Researcher: The target is a CHRD domain-containing protein from Sandaracinus amylolyticus. The site comprises its N-terminal strand, the loop after it and a neighbouring sheet face.

The target sequence is: MIGLAVVGCGDDDEDAAFTSMLSLTTVEEVPVCPAAGADAMGSGDVLIDADGTSIRVMNLFYSGLSGPATAGHIHFGDRGEAGPVILPFADVTSPIDETFTAADYPASPPEGAPADFTAFVDAVRRGETYVNIHTEACAPGEIRAQIE

The starting minibinder, of 94 residues, is: QYARITIKKKRKKGGKIIEMSGSRKALKRAIKILESLSKEVQEKIINKAAEVLEEAEEAIMRIYKKDKDHVVVIFGFKTKDGQYKVRPYTIPIN

Predicted structure:
Amino acid sequence: MIGLAVVGCGDDDEDAAFTSMLSLTTVEEVPVCPAAGADAMGSGDVLIDADGTSIRVMNLFYSGLSGPATAGHIHFGDRGEAGPVILPFADVTSPIDETFTAADYPASPPEGAPADFTAFVDAVRRGETYVNIHTEACAPGEIRAQIE
Amino acid sequence: QYARITIKKKRKKGGKIIEMSGSRKALKRAIKILESLSKEVQEKIINKAAEVLEEAEEAIMRIYKKDKDHVVVIFGFKTKDGQYKVRPYTIPIN
């Protein structure tokens, strides 16, 4: 018999005003990459603090990619659409853990994208952004999850 | 609503224990979700966690009710030989 025990000394901050689970899959990409790994997938979390001053992508694991991850991003775009890169991950080594603040927001955002970090945070809360992972074989992206 | 917790295998006298850790809110959510499930479904989840922990020292477990008929559990972990894996399970609850 296998039992469960609870040890309530976690330091994962749950003061976040917004949390989203990421389930990255190949079929969510636009376009779907023909060369994507058959079992390519990822899982992770997005957290926005109570003051709306940071976006953290955390514990983002992935496996089964067609090759090494070459890039990963938060994009601006609705489900079913390909949108511009807004926030690049500095380190795509699994697991990914990156925190973005206003200092990370592009000085010249793409046309149609939120004008600043505060507006981008609102777009994230509205489900208008997604996370994806790129590979050499899948340059537009291999696996993707909407942040919602 | 989902819960994200860390799981580890702990030895105990006469058996195996899966230790759950995380923030107080995450643990409360995980317990609430687990308690809403039948004993049979809870045992399925525990057995899948145990299988993962045969391959890894610890794992991130994400759990949520997808709909009235399914619970989803997703494990993210590093295997003992250094590979990162994601392992989802969709489990019927009715």

Modeller: Every structure and effect here comes from a computational prediction of the interface, with nothing measured in a laboratory. Binder strand 2 pairs with the backbone of target G3, A5 and V7, while other binder strands cover target M21, D45 and F61.

Researcher: What does S23A+L34V do?

Modeller: It is predicted to be neutral, so the start remains the incumbent, our best design so far. Loop residue S23 rests against target D12 and E14, which alanine only grazes. In helix 1, valine loses a marginal contact with target L4. Neither contact appears essential.

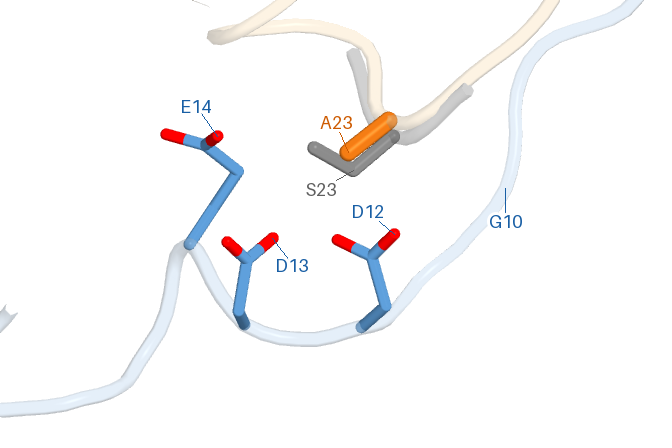
S23A is shown near target D12 and E14, with the old side chain gray, the new orange and target residues blue. Throughout, dashed lines are the polar contacts of just the one model drawn; only those that persist from model to model count as bonds in the text.

Researcher: And the conservative substitution R4K, in strand 1?

Modeller: That is predicted to impair binding and is dropped. Arginine forms salt bridges with target D12 and D45 and touches M58, whereas lysine keeps only D45. Lysine may fit this spot poorly, though the lost contacts need not be the cause.

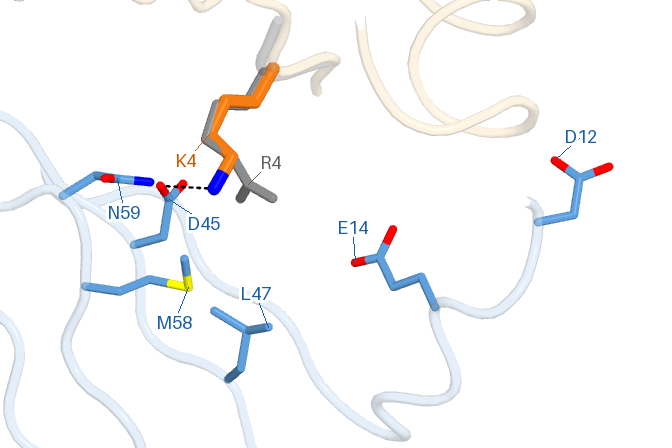
R4K is shown with target D12, D45 and M58.

Researcher: What about R4S+K16S?

Modeller: This mutant is predicted to bind much more tightly and becomes the incumbent. S4 hydrogen-bonds to target D45, and S16 keeps the strand pairing while releasing target I2. Binder R62 and Y84 gain hydrogen bonds to the backbone of target S43 and S94, respectively. Smaller side chains may let the sheet settle, but neither substitution can be credited alone.

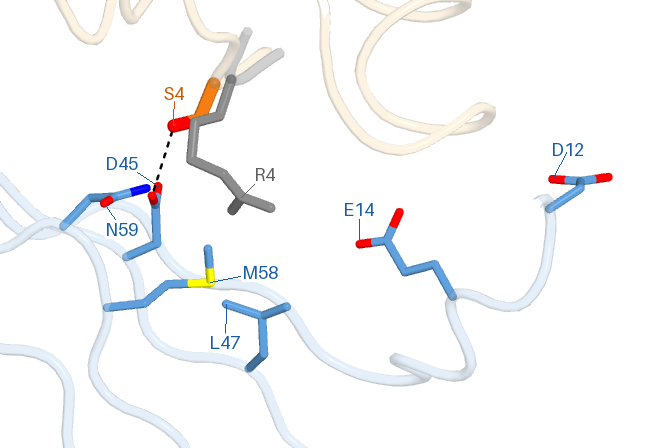
R4S appears beside target D12, D45 and M58.

Researcher: How does Y2H+R62Q+V86L compare?

Modeller: It is predicted to be strongly deleterious and is discarded. No reliable bound arrangement emerges, so the new contacts are unknown. In the incumbent, Y2 and R62 both engage target M21 and D45, and V86 sits against target M41 and F61, so several supports change at once.

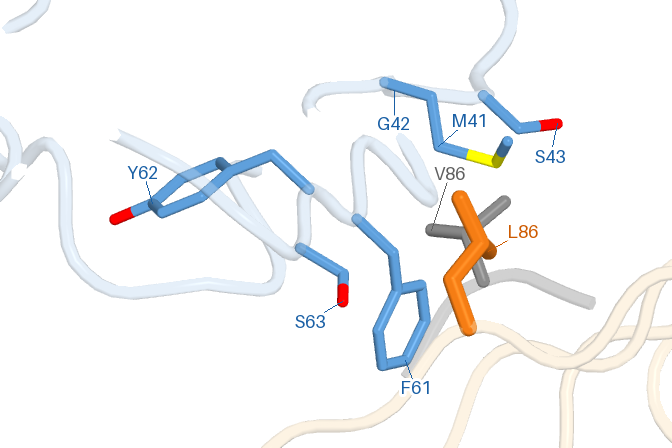
V86L is drawn with target M41, F61 and Y62.

Researcher: What happens with Y2W+S16F+R24H?

Modeller: Predicted binding is much weaker, so the incumbent stays. Tryptophan covers the same patch as loop residue Y2 but loses its hydrogen bonds to target S20 and D45. F16 adds contacts with target M1 and I2, and H24 in helix 1 bonds to target D12. Added contacts evidently guarantee little.

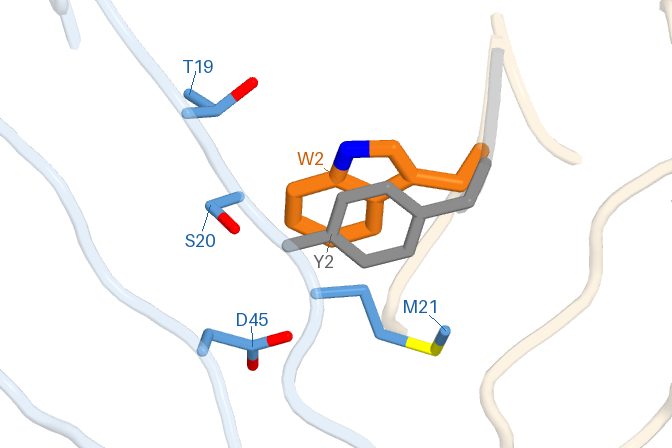
Y2W is shown against target S20, M21 and D45.

Researcher: And G22Q+I46V+I60M?

Modeller: Together they are predicted to diminish binding sharply, and none is kept. Loop position 22 only skims the target either way. V46 in helix 2 adds target L4, while M60 in strand 3 loses isoleucine's contact with target F61. Losing that packing, or glycine's backbone freedom, could be responsible.

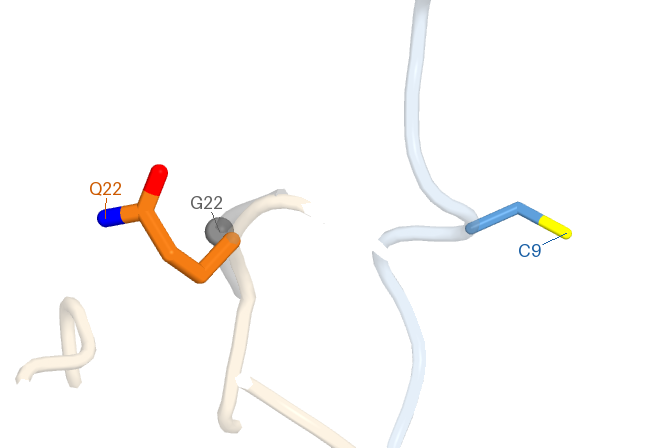
G22Q appears near target C9.

Researcher: What about Y84Q+V86S, both in strand 5?

Modeller: The pair is predicted to impair binding severely and is set aside. Both positions lose target F61, and glutamine lacks tyrosine's hydrogen bond to target S94. S86 gains hydrogen bonds to target S43, but a polar group is probably a poor replacement for valine on this hydrophobic patch.

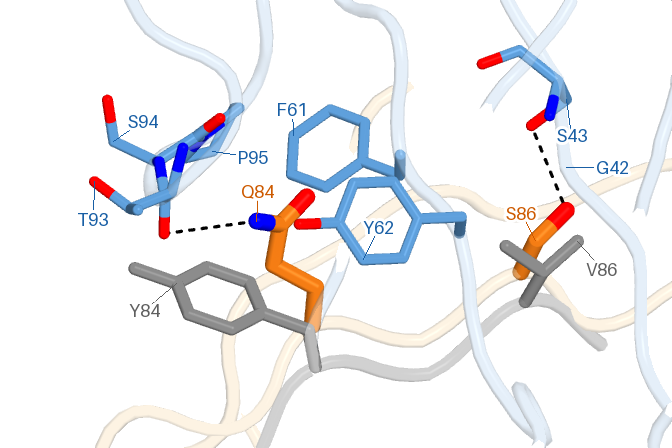
Y84Q+V86S is shown with target S43, F61, Y62 and P95.

Researcher: How does S23N+F77L+V86I fare?

Modeller: It is predicted to bind much more weakly, leaving the incumbent in place. Positions 23 and 77 make only glancing contacts before and after. Isoleucine retains valine's packing partners but loses the backbone hydrogen bond to target S63. Its extra bulk may displace the strand, although that effect is not isolated.

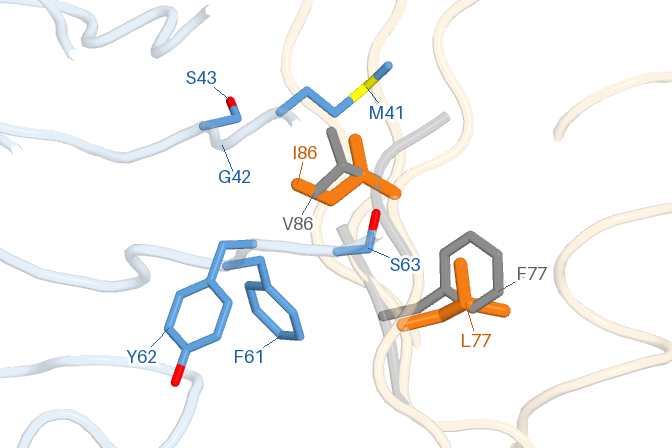
F77L+V86I is drawn with target M41, F61 and S63.

Researcher: And I18L+R62Y+Y84L?

Modeller: That combination is predicted to be highly deleterious and is rejected. It alters I18, which lies on target I2 and L4, removes R62's salt bridge to target D45, and takes Y84's ring off target F61 and P95. Without a trustworthy model of the complex, the cause stays unresolved.

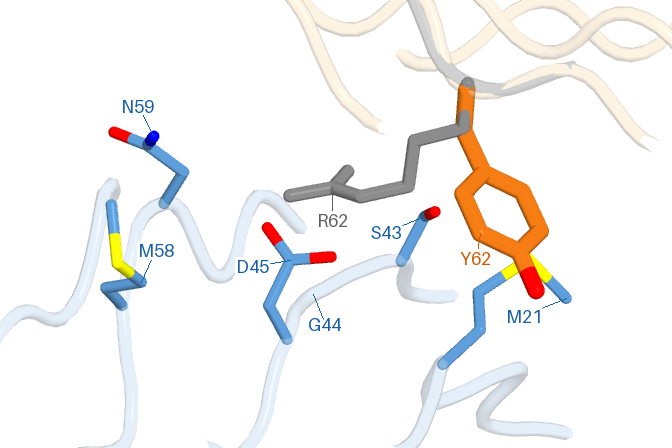
R62Y is overlaid on the incumbent's pose near target M21 and D45.

Researcher: What does I18V+A26S+R62W give?

Modeller: It is predicted to improve binding, and all three carry forward. In strand 3, W62 replaces the salt bridge to target D45 with a hydrogen bond and lies across target M21, S43, G44 and N59. An indole offers a broad face and an NH donor, plausibly suiting this mixed surface. V18 keeps the strand pairing but releases target I2, which binder A50 now touches, and S26 makes no lasting contact. Their individual contributions are unknown.

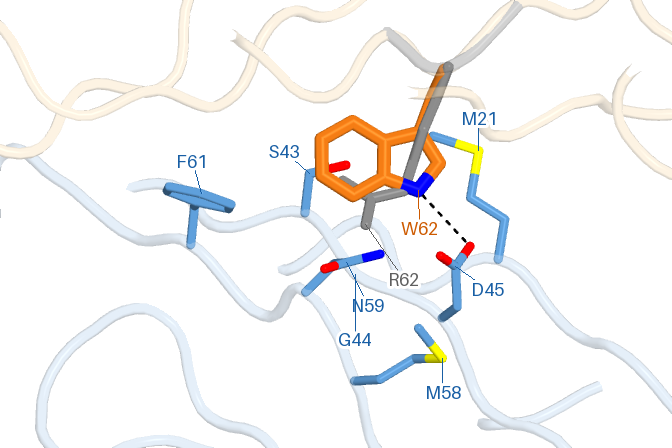
R62W is shown among target M21, S43, D45 and N59.

Researcher: What about S4K+I17M+S23T?

Modeller: Binding is predicted to be greatly diminished, so these are dropped. M17 spreads further along the target's N-terminal strand and T23 meets target D13, but K4 loses serine's hydrogen bond to target D45. Lysine's earlier result at this position makes it a reasonable suspect.

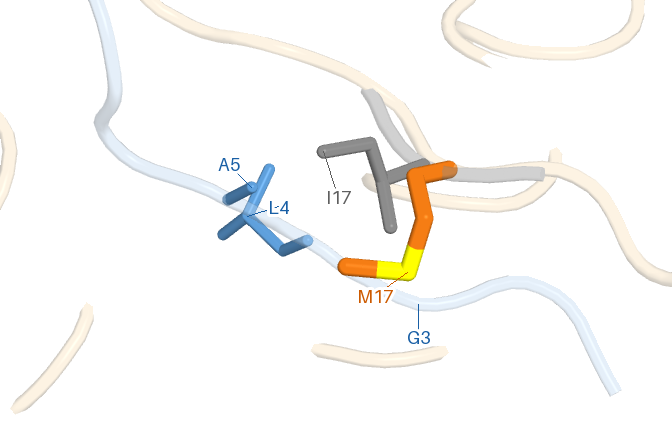
I17M appears alongside target G3, L4 and A5.

Researcher: And M20I+N47L+W62L?

Modeller: This mutant is predicted to bind far more weakly and is not kept. It has no dependable placement on the target. In the incumbent, M20 pairs with target A5 and V7, while N47 merely brushes target I2. Disturbing that pairing or removing the indole might explain the result.

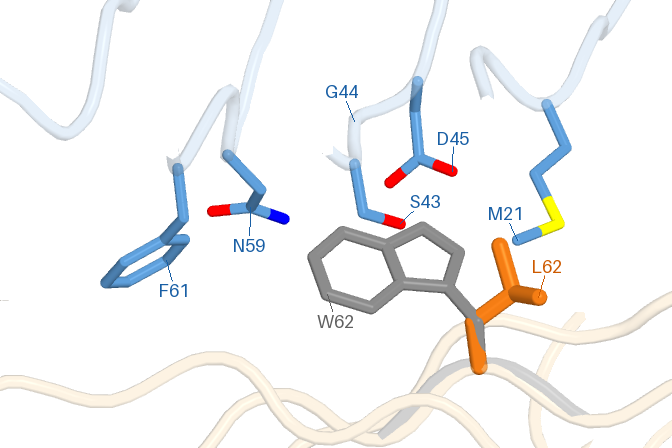
W62L is overlaid on the incumbent's pose beside target M21, D45 and N59.

Researcher: How about Y2F+E19D?

Modeller: The prediction is neutral, and the incumbent stands. Phenylalanine keeps the packing against target T19, S20 and M21 without tyrosine's hydrogen bonds, and aspartate touches target V7 as glutamate does. The ring at position 2 therefore seems more important than its hydroxyl.

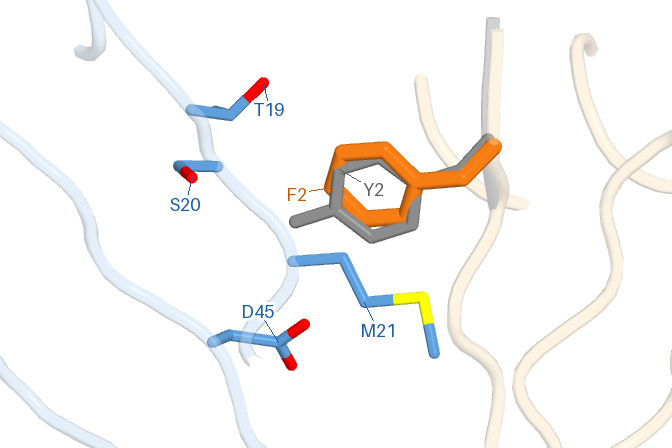
Y2F is drawn with target T19, S20, M21 and D45.

Researcher: What happens with G22Y+W62H?

Modeller: It is predicted to impair binding heavily and is discarded. Y22 gains a hydrogen bond to target N59. Histidine still bonds to target D45 but no longer covers S43 or N59. The smaller ring may be inadequate, or replacing the loop glycine may be costly.

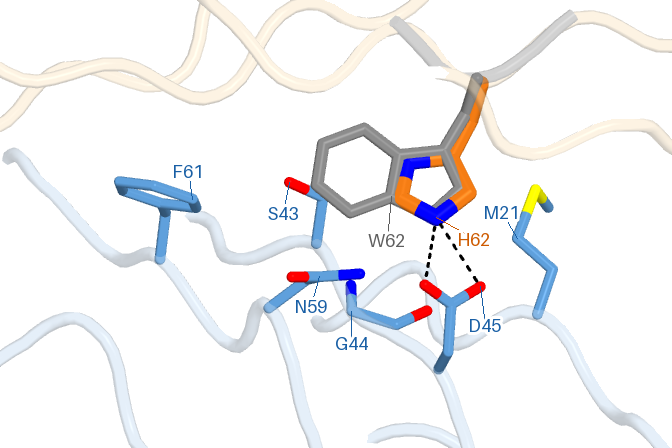
W62H is shown with target S43, G44, D45 and N59.

Researcher: And Y84S alone?

Modeller: That substitution is predicted to be beneficial and joins the incumbent. Serine gives up packing on target F61 and P95 but hydrogen-bonds to target S94 and the Y62 backbone. Binder K78 also gains a bond to the target S94 backbone. A small hydroxyl-bearing residue seems to suit this edge, perhaps by making room for its neighbour.

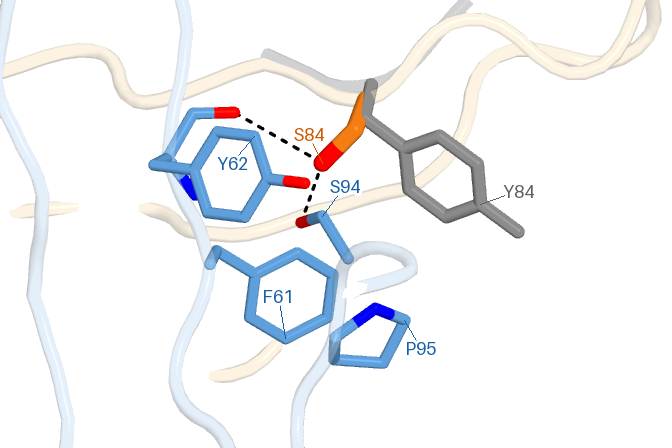
Y84S appears with target F61, Y62, S94 and P95.

Researcher: What does Y2S+W62N+Y64V do?

Modeller: It is predicted to diminish binding, so the incumbent holds. All three aromatics surround target M21. N62 and V64 still reach it, but S2 hardly does, and positions 2 and 62 lose their hydrogen bonds to target D45. Reduced coverage of this patch is a likely reason.

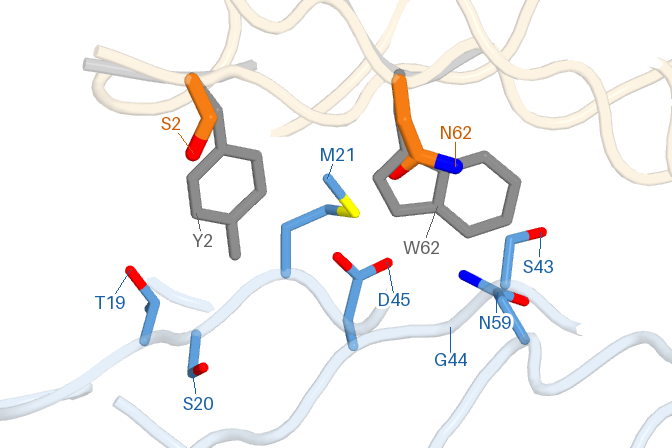
Y2S+W62N is shown around target S20, M21 and D45.

Researcher: Which design comes out best overall?

Modeller: The one carrying R4S+K16S+I18V+A26S+R62W+Y84S, which is predicted to bind much more tightly than the start, with a confidently modelled interface.

Its sequence is: QYASITIKKKRKKGGSIVEMSGSRKSLKRAIKILESLSKEVQEKIINKAAEVLEEAEEAIMWIYKKDKDHVVVIFGFKTKDGQSKVRPYTIPIN

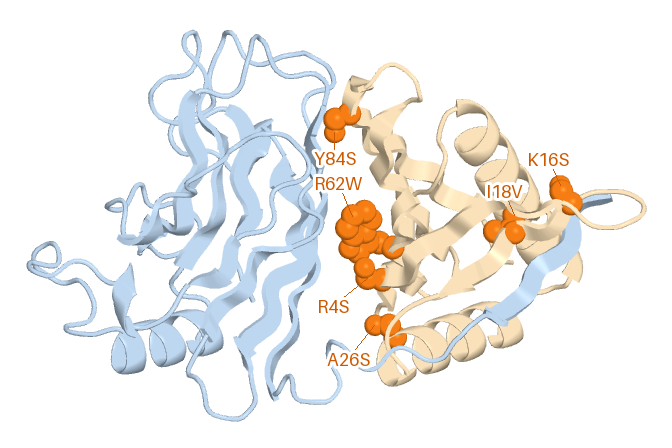
The final complex shows the target in pale blue and the binder in pale orange, with substituted side chains as orange spheres.

Researcher: So what does this target want from a binder?

Modeller: The predictions favor a strand that pairs with the target's N-terminus through binder S16, V18 and M20, with hydrophobic side chains on target L4. They favor aromatics around target M21: tyrosine or phenylalanine at binder position 2, tryptophan at 62 and the retained Y64. Serines at binder positions 4 and 84 supply compact hydrogen-bonding groups for target D45 and S94, while V86 fits against target M41 and F61.

They disfavor lysine at position 4. Every mutant that replaces binder G22 or V86, or shrinks W62, is also predicted to bind more weakly, though those warnings come only from combined substitutions.